# Nanobody variants against HmuV

An arginine on a strand of HmuV, the hemin import ATP-binding protein of Sodalis glossinidius, stood out in a site built mostly from helices and loops. Around it lay other arginines, several alanines and scattered larger hydrophobic side chains.

Target sequence: MSDALLHADNLHYRAGGRTLIEGVSLTLAPGEMVALIGPNGAGKSTLLRLLSGYLDPIQGQCRLQGRELAVWTAAQLARRRAVMAQQGSVAFSFRVSEVVAMARAPWSGTPATTVLAEVMTLTGCEMLASREFRRLSGGEQQRVRLAMALAQLWQQDGPEGWLFLDEPTSALDLYHQQALLRLLYQLTRAGKLAVCCILHDVNLAALWADRILLLQQGRLAASGTPAEVLTEVQLRACYQADLRVQTQQEDGVPQIYLRR

Starting nanobody: QVQLQESGGGLVQPGGSLRLSCAASGGTDRTILMSWVRQAPGEGREWVSSIEADSGDTFYADSVKGRFTIARDNVKNTLYLLMDSLKSDDTAVYYCAKLYENPNGMLLVHWGQGTQVTVSS

Here is the predicted structure of the unmutated complex.
């Protein structure tokens, strides 16, 4: 089973003469929903880029399924992990169905129609299929980007591999935030998809993450279950915010309340 | 900026051959695949063939296996599609596509303008 995970060992990263990531070790296993939280400037997006293999660490290494990320080809990585971020315009005048179908390119022999139908139904994009992507609202585009990431990782019975999401809830209202996190959580329960999600809202992380990674000044300040990480002592130290943590007795989920 | 320019299309009889070319310029992003995709009149886009940038591995749709060959000339930065034993249902606009990752690792596709291939007796 050690070959079935992503393992980061002692990652360091510098840019512009500054240390952005310093001594970070962690694992991401299929079947986990992991939230990456921390104050702005803590290095969350940099860490996500290191874990996805876009950036090379100056010390340490990441291994994906027992192989260093550095030895993976771009095509091999595209078959095992996907990234969903806000960046990038999609090509002029493409329909949503065509945009989602493009994500199957790394799998070159798999019928896109079957995957497309399943993925678009799961993400609520079936009614958007004939519309131009560039004319969609921000929230609609987010659903299509999720559809692309799932299509990229789609195997016989659903998505498999590692899905990295950089602040996927930031442009969404409460309904769509809940729908997104419920879907991601459900997809990990089959045991074949690992999700690592940068979230600013610690209460959302508490509700859906199996584990929370708290990043501060380029280092992991804490790692564990929501109850282990989301304590008043830890959160006050990390965010320097006046807050309370209250735990629901029925489910053990901590919830964080800012004080007025 | 990535630019892709296809050429080599034309009119050919069934059983004939054509070679499509796609000249690529610009762009320093990490290329994953280059592909040929076709679109027949009134239909959606159909994937035809791909070549992986790093490994050189090639892939073909079942409809073209044994008839089409994809190749890449890294010196000229040009993608080719060698089409043999052409059939009337190969008639389409053929597009070159480049699959790459942006700085965030997101999968993106850049498309060329297309070149028309017409197979008719």
């Amino acid at each position: 089973m050690s070959d079935a995970l992503l393992h980061a060992d002692n990652l360091h990263y510098r840019a512009g003469g500054r240390t952005l990531i310093e001594g970070v070790s962690l694992t991401l296993a299929p079947g986990e929903m992991v939230a990456l939280i921390g104050p702005n400037g803590a290095g969350k997006s940099t860490l996500l880029r290191l874990l996805s293999g876009y950036l090379d660490p100056i010390q340490g290494q990441c291994r994906l399924q027992g192989r260093e990320l550095a030895v993976w080809t771009a095509a091999q990585l595209a078959r095992r992990r996907a990234v969903m971020a806000q960046q990038g315009s999609v090509a002029f005048s493409f329909r949503v169905s065509e945009v989602v179908a493009m994500a199957r390119a790394p799998w070159s022999g798999t019928p896109a129609t079957t995957v497309l139908a399943e993925v678009m139904t799961l993400t609520g994009c079936e009614m958007l299929a004939s519309r131009e992507f560039r004319r969609l609202s921000g929230g609609e585009q987010q659903r299509v980007r999720l559809a692309m990431a799932l299509a990229q990782l789609w195997q016989q019975d659903g998505p498999e591999g590692w899905l990295f999401l950089d602040e996927p809830t930031s442009a969404l209202d409460l309904y769509h935030q809940q729908a997104l996190l419920r879907l991601l959580y459900q997809l990990t329960r089959a045991g074949k998809l690992a999700v690592c999600c940068i979230l600013h809202d610690v209460n959302l992380a508490a509700l859906w993450a199996d584990r929370i990674l708290l990043l501060q000044q380029g280092r992991l300040a804490a790692s564990g279950t929501p109850a282990e990480v989301l304590t008043e002592v830890q959160l006050r130290a990390c965010y320097q915010a006046d807050l309370r943590v209250q735990t629901q007795q029925e489910d053990g989920v901590p919830q964080i309340y800012l004080r007025r | 900026q990535v630019q892709l320019q296809e050429s080599g299309g034309g009119l050919v009889q069934p059983g004939g051959s054509l070679r499509l070319s796609c000249a690529a310029s610009g762009g320093t992003d990490r290329t994953i695949l280059m592909s040929w995709v076709r679109q027949a009149p009134g239909e959606g886009r159909e994937w035809v063939s791909s070549i992986e940038a790093d490994s050189g591995d090639t892939f073909y749709a079942d409809s073209v296996k044994g008839r089409f060959t994809i190749a890449r000339d890294n010196v000229k930065n040009t993608l080719y599609l060698l089409m043999d034993s052409l059939k009337s249902d190969d008639t389409a606009v053929y597009y070159c596509a480049k699959l790459y990752e942006n700085p965030n690792g997101m999968l993106l596709v850049h498309w060329g303008q297309g070149t028309q291939v017409t197979v008719s007796s």

All structures and binding effects here were predicted by computation, not measured. Numbering is sequential along each chain and follows no antibody scheme. Each mutation was made in the nanobody and compared with the parent sequence, meaning the best design at that point.

## 1. R30I

With R30I in CDR1, computed binding went down. The arginine had hydrogen-bonded to the backbone of target G53 and rested against target A74, whereas the isoleucine could not be placed reliably. Its inability to donate a side-chain hydrogen bond probably contributed.

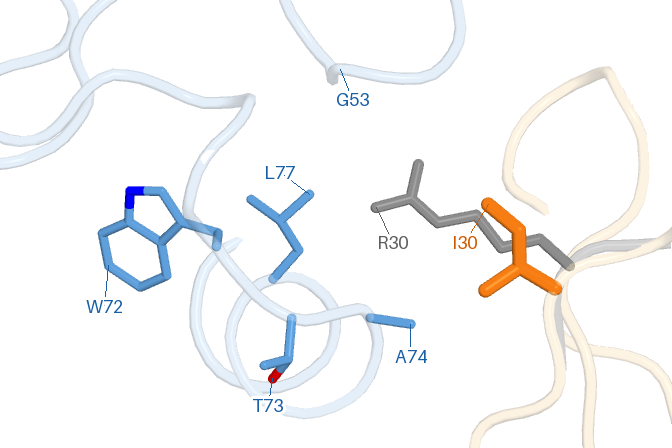
R30I is shown with the old side chain in gray, the new one in orange, and target residues including G53, W72 and A74 in blue. Only one of the repeated predictions is pictured each time, with dashes for its possible hydrogen bonds; some don't hold up in repeat predictions, and the text doesn't count them.

## 2. D54E

D54E in CDR2 improved the modelled interface and entered the parent sequence. Aspartate had contacted target T73 and hydrogen-bonded to the backbone of target A74, while glutamate kept only the T73 contact. The mutation preserved the charge and added reach, but the contacts did not explain the gain.

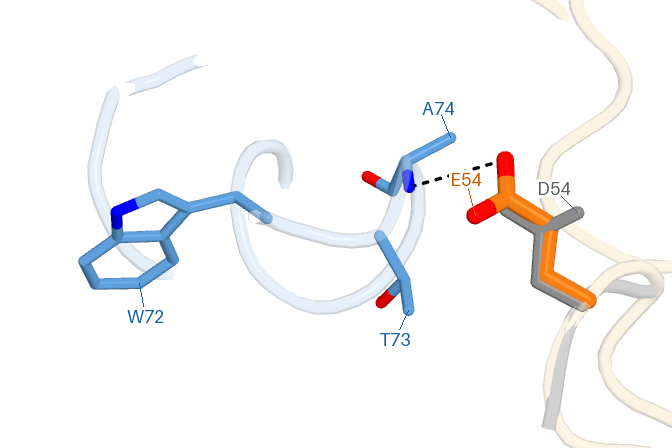
D54E is shown beside target W72, T73 and A74.

## 3. E101Y

The CDR3 mutation E101Y sent computed binding down sharply. Glutamate had formed a salt bridge with target R81, the strand arginine, and tyrosine took no well-defined position. A bulky neutral ring was probably a poor replacement for the complementary charge.

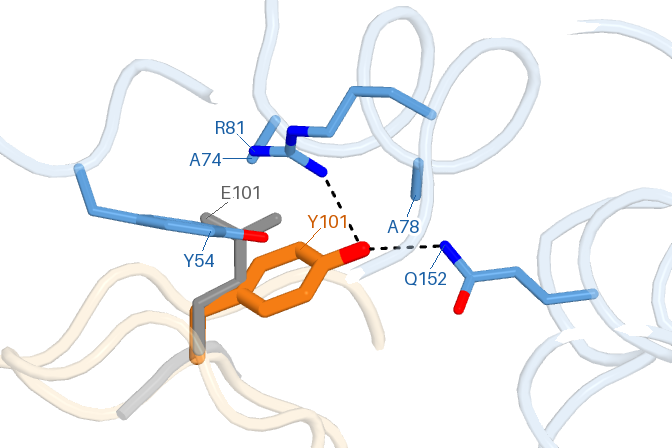
E101Y is shown with target Y54, A78 and R81.

## 4. E101P

E101P also made the modelled interface deteriorate severely. The salt bridge to target R81 disappeared, and the proline's placement was uncertain. Proline may have strained CDR3, but the simplest explanation for both mutations at this position was the missing carboxylate.

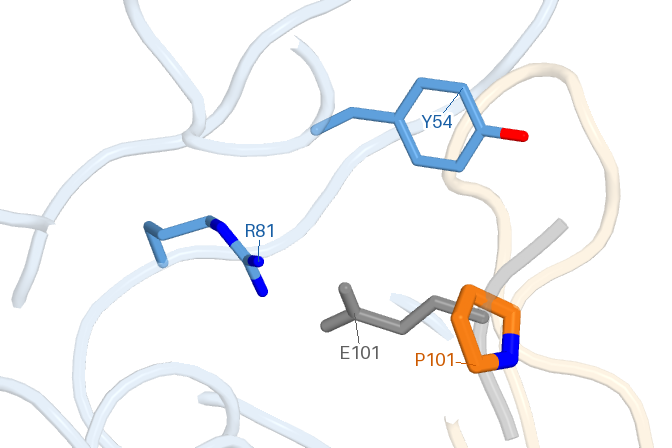
E101P is shown near target Y54 and R81.

## 5. E52D

Computed binding went down when E52D shortened an acidic side chain in CDR2. Glutamate had lain against target A75 and formed a salt bridge with target R79, both helical residues. Aspartate only grazed A75, suggesting that the charge needed glutamate's length to reach its partner.

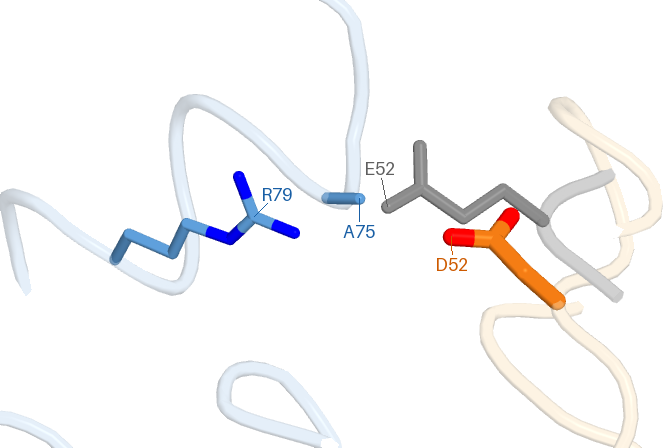
E52D is shown with target A75 and R79.

## 6. L33N and E101Y

Combining L33N in CDR1 with E101Y in CDR3 caused a large deterioration of the modelled interface. Leucine had lightly touched target A105 and P106, glutamate had paired with target R81, and neither replacement had a clear position. Because E101Y was very damaging alone, the effect of L33N remained unknown.

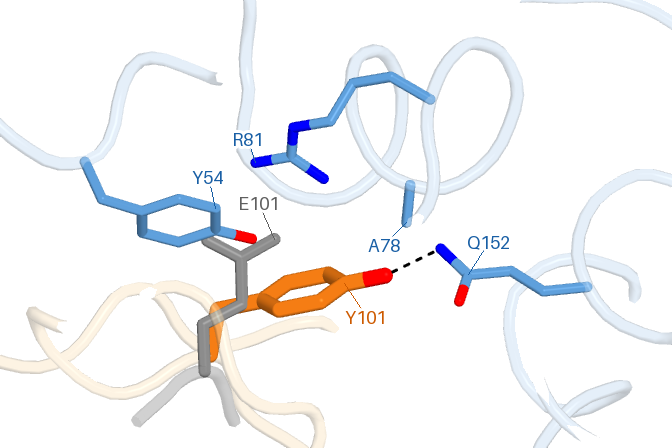
E101Y is shown among target Y54, A78, R81 and Q152.

## 7. R30T and G105F

In the variant carrying R30T in CDR1 and G105F in CDR3, computed binding went down. The arginine had leaned on target A74, and the glycine had skimmed target Y54 and V83. Neither new side chain was positioned with certainty. Lost reach at position 30 or crowding at 105 could have been responsible.

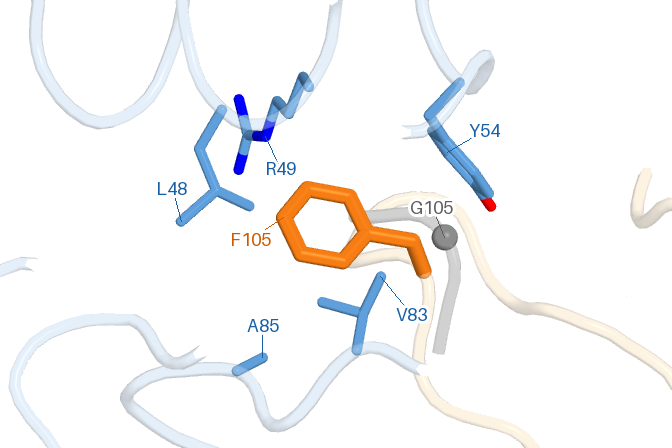
G105F is shown with target R49, Y54, V83 and A85.

## 8. M106W and L108S

The CDR3 mutations M106W and L108S left computed binding about level and were not kept. Tryptophan retained methionine's contact with target R145 and exchanged target A85 for M148. Serine lost leucine's faint contact with target Q87, and nanobody W111 lost its packing against target M102. These gains and losses may have cancelled.

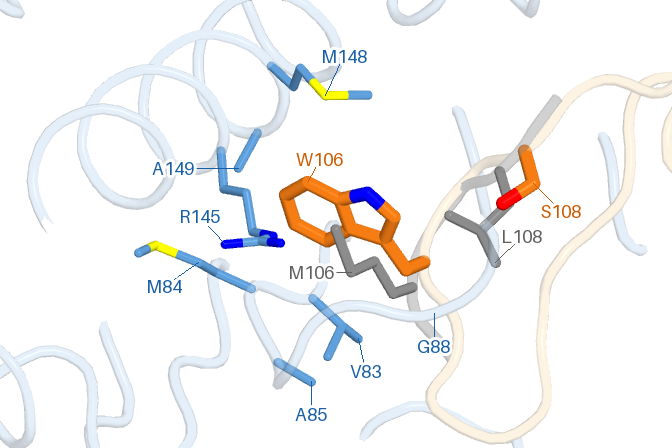
M106W and L108S are shown with target A85, R145 and M148.

## 9. L99W and P103E

Together, L99W and P103E in CDR3 improved the modelled interface, and both were carried forward. Tryptophan covered target M102 and A105, where leucine had met A105 and P106. Glutamate settled against target Y54, where proline had only brushed R49 and Y54.

Elsewhere, nanobody S50 gained a hydrogen bond to target S108, while nanobody M106 and V109 lost their packing with target R145 and M102, respectively. A broad ring plausibly suited the nonpolar helix surface, but neither mutation could be credited alone.

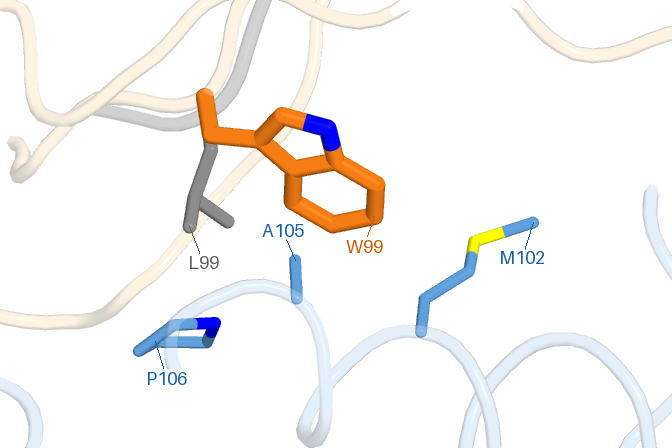
L99W is shown beside target M102, A105 and P106.

## 10. L33V

The modelled interface deteriorated with L33V in CDR1. Leucine had made glancing contact with target A105, P106 and S108, but valine only just reached A105. The hydrogen bond from nanobody S50 to target S108 also vanished, so leucine may have helped hold neighbouring contacts in place.

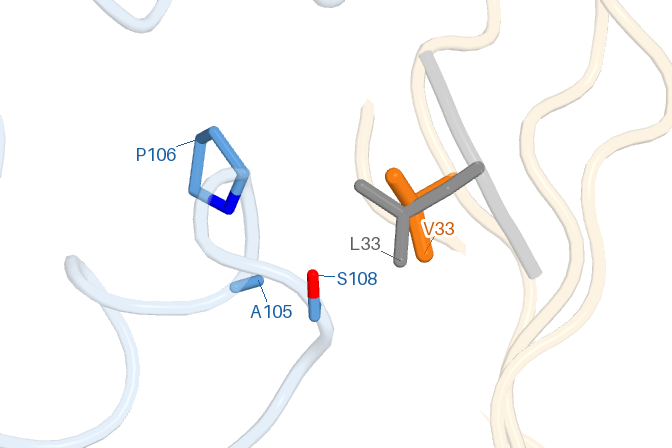
L33V is shown with target A105, P106 and S108.

## 11. I32V

Computed binding went up with I32V in CDR1, and this variant became the parent sequence. Valine kept isoleucine's packing against target A74 and A75 but gave up A78, while nanobody L107 lost its contact with target A103. A smaller side chain may have fitted this alanine-rich helix more comfortably, although the contacts alone did not account for the improvement.

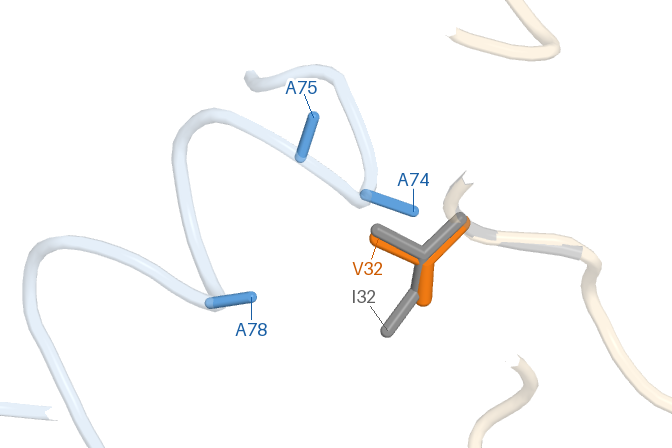
I32V is shown next to target A74, A75 and A78.

## 12. N104Y

N104Y in CDR3 made little difference to computed binding and was not retained. Asparagine had hydrogen-bonded to target R49, whereas tyrosine lay against target Q87 and hydrogen-bonded there instead. Both contacted target A85, so the exchange of polar partners appeared roughly even.

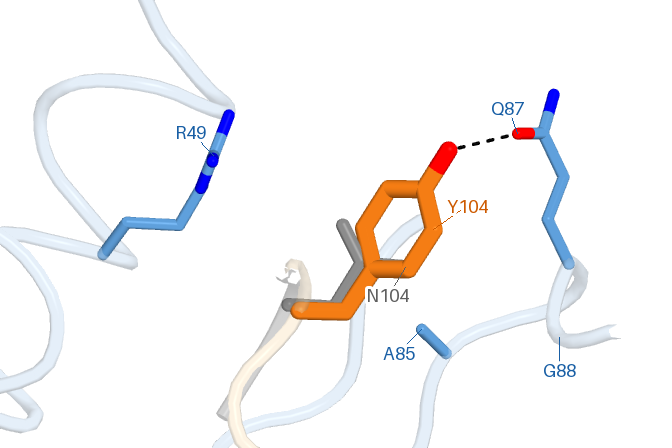
N104Y is shown with target R49, A85 and Q87.

## 13. L33W

With L33W in CDR1, the modelled interface deteriorated greatly. Leucine had rested on target A105, and tryptophan spread to target A75, A78 and P106 as well. Nanobody E101 and the backbone of N102 also gained contacts with target Y54.

However, nanobody R30 and S50 lost their respective hydrogen bonds to target W72 and S108, and nanobody L107 came away from target P106. The large ring probably won its contacts by displacing more useful ones.

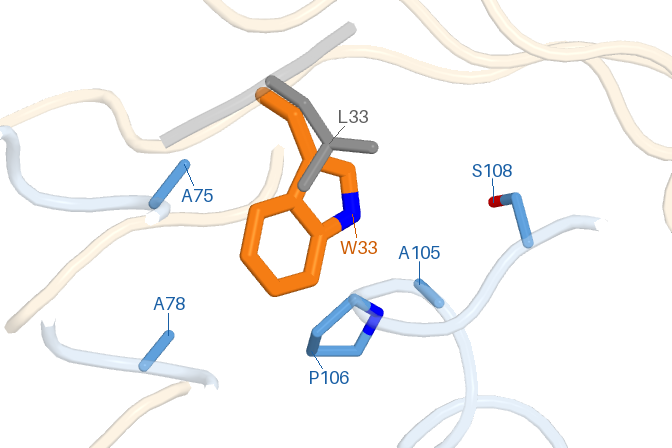
L33W is shown among target A75, A78, A105 and P106.

## 14. E54K

Reversing a CDR2 charge with E54K brought computed binding down. In this parent sequence, glutamate touched target T73 and A74 and hydrogen-bonded to the A74 backbone. Lysine, whose charged amine cannot accept a hydrogen bond, kept only T73.

Nanobody R30 also lost its bond to target W72 and lay close to the like-charged target R81. New packing by nanobody M106 and V109, against target G88 and F92 respectively, apparently did not compensate.

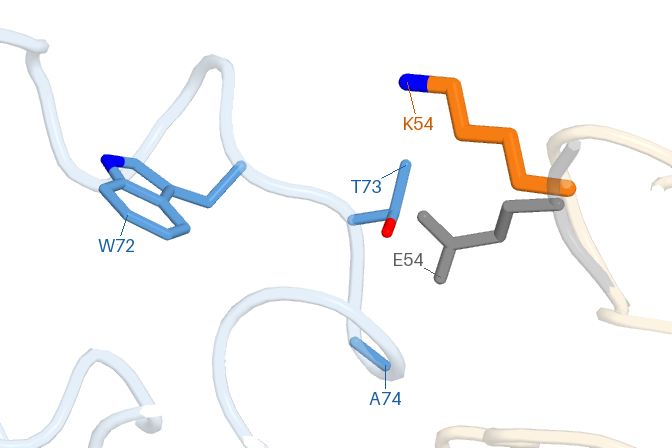
E54K is shown beside target W72, T73 and A74.

## 15. R30Q

R30Q in CDR1 made the modelled interface deteriorate. Arginine had hydrogen-bonded to the backbone of target W72 and contacted target A74, while glutamine formed no lasting contact. Taken with the isoleucine and threonine variants, this suggested that the position needed both length and a hydrogen-bond donor.

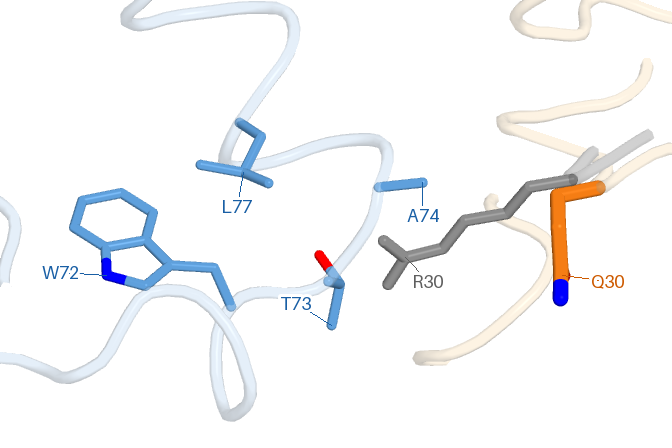
R30Q is shown with target W72, T73, A74 and L77.

## The final design and the target's preferences

The best design was variant 11, which carried I32V, D54E, L99W and P103E. Its computed binding was far above that of the starting nanobody, and its interface was predicted with confidence.

Final nanobody: QVQLQESGGGLVQPGGSLRLSCAASGGTDRTVLMSWVRQAPGEGREWVSSIEAESGDTFYADSVKGRFTIARDNVKNTLYLLMDSLKSDDTAVYYCAKWYENENGMLLVHWGQGTQVTVSS

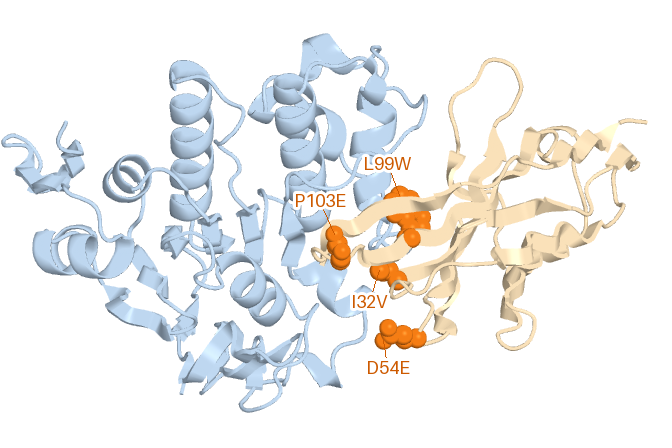
The whole final complex is shown with the target in pale blue, the nanobody in pale orange, and side chains that differ from the start as orange spheres.

The predictions favored glutamates at nanobody positions 101 and 52, paired with target R81 and R79, respectively. They also favored long side chains that hydrogen-bonded to the target backbone: nanobody R30 to target W72, and nanobody E54 to target A74.

On the nonpolar surfaces, the preferred residues were a compact valine at position 32, against target A74 and A75, and a medium-sized leucine at 33, against target A105. Nanobody W99 and E103 were favored as a pair, the first over target M102 and A105 and the second against target Y54. Position 104 tolerated asparagine or tyrosine. Nanobody framework residues R45 and W111 contacted target F94 but were never varied.

The predictions argued most strongly against removing the acid at 101 or placing tryptophan at 33. They also disfavored shortening the side chains at 30, 33 or 52 and putting a positive charge at 54.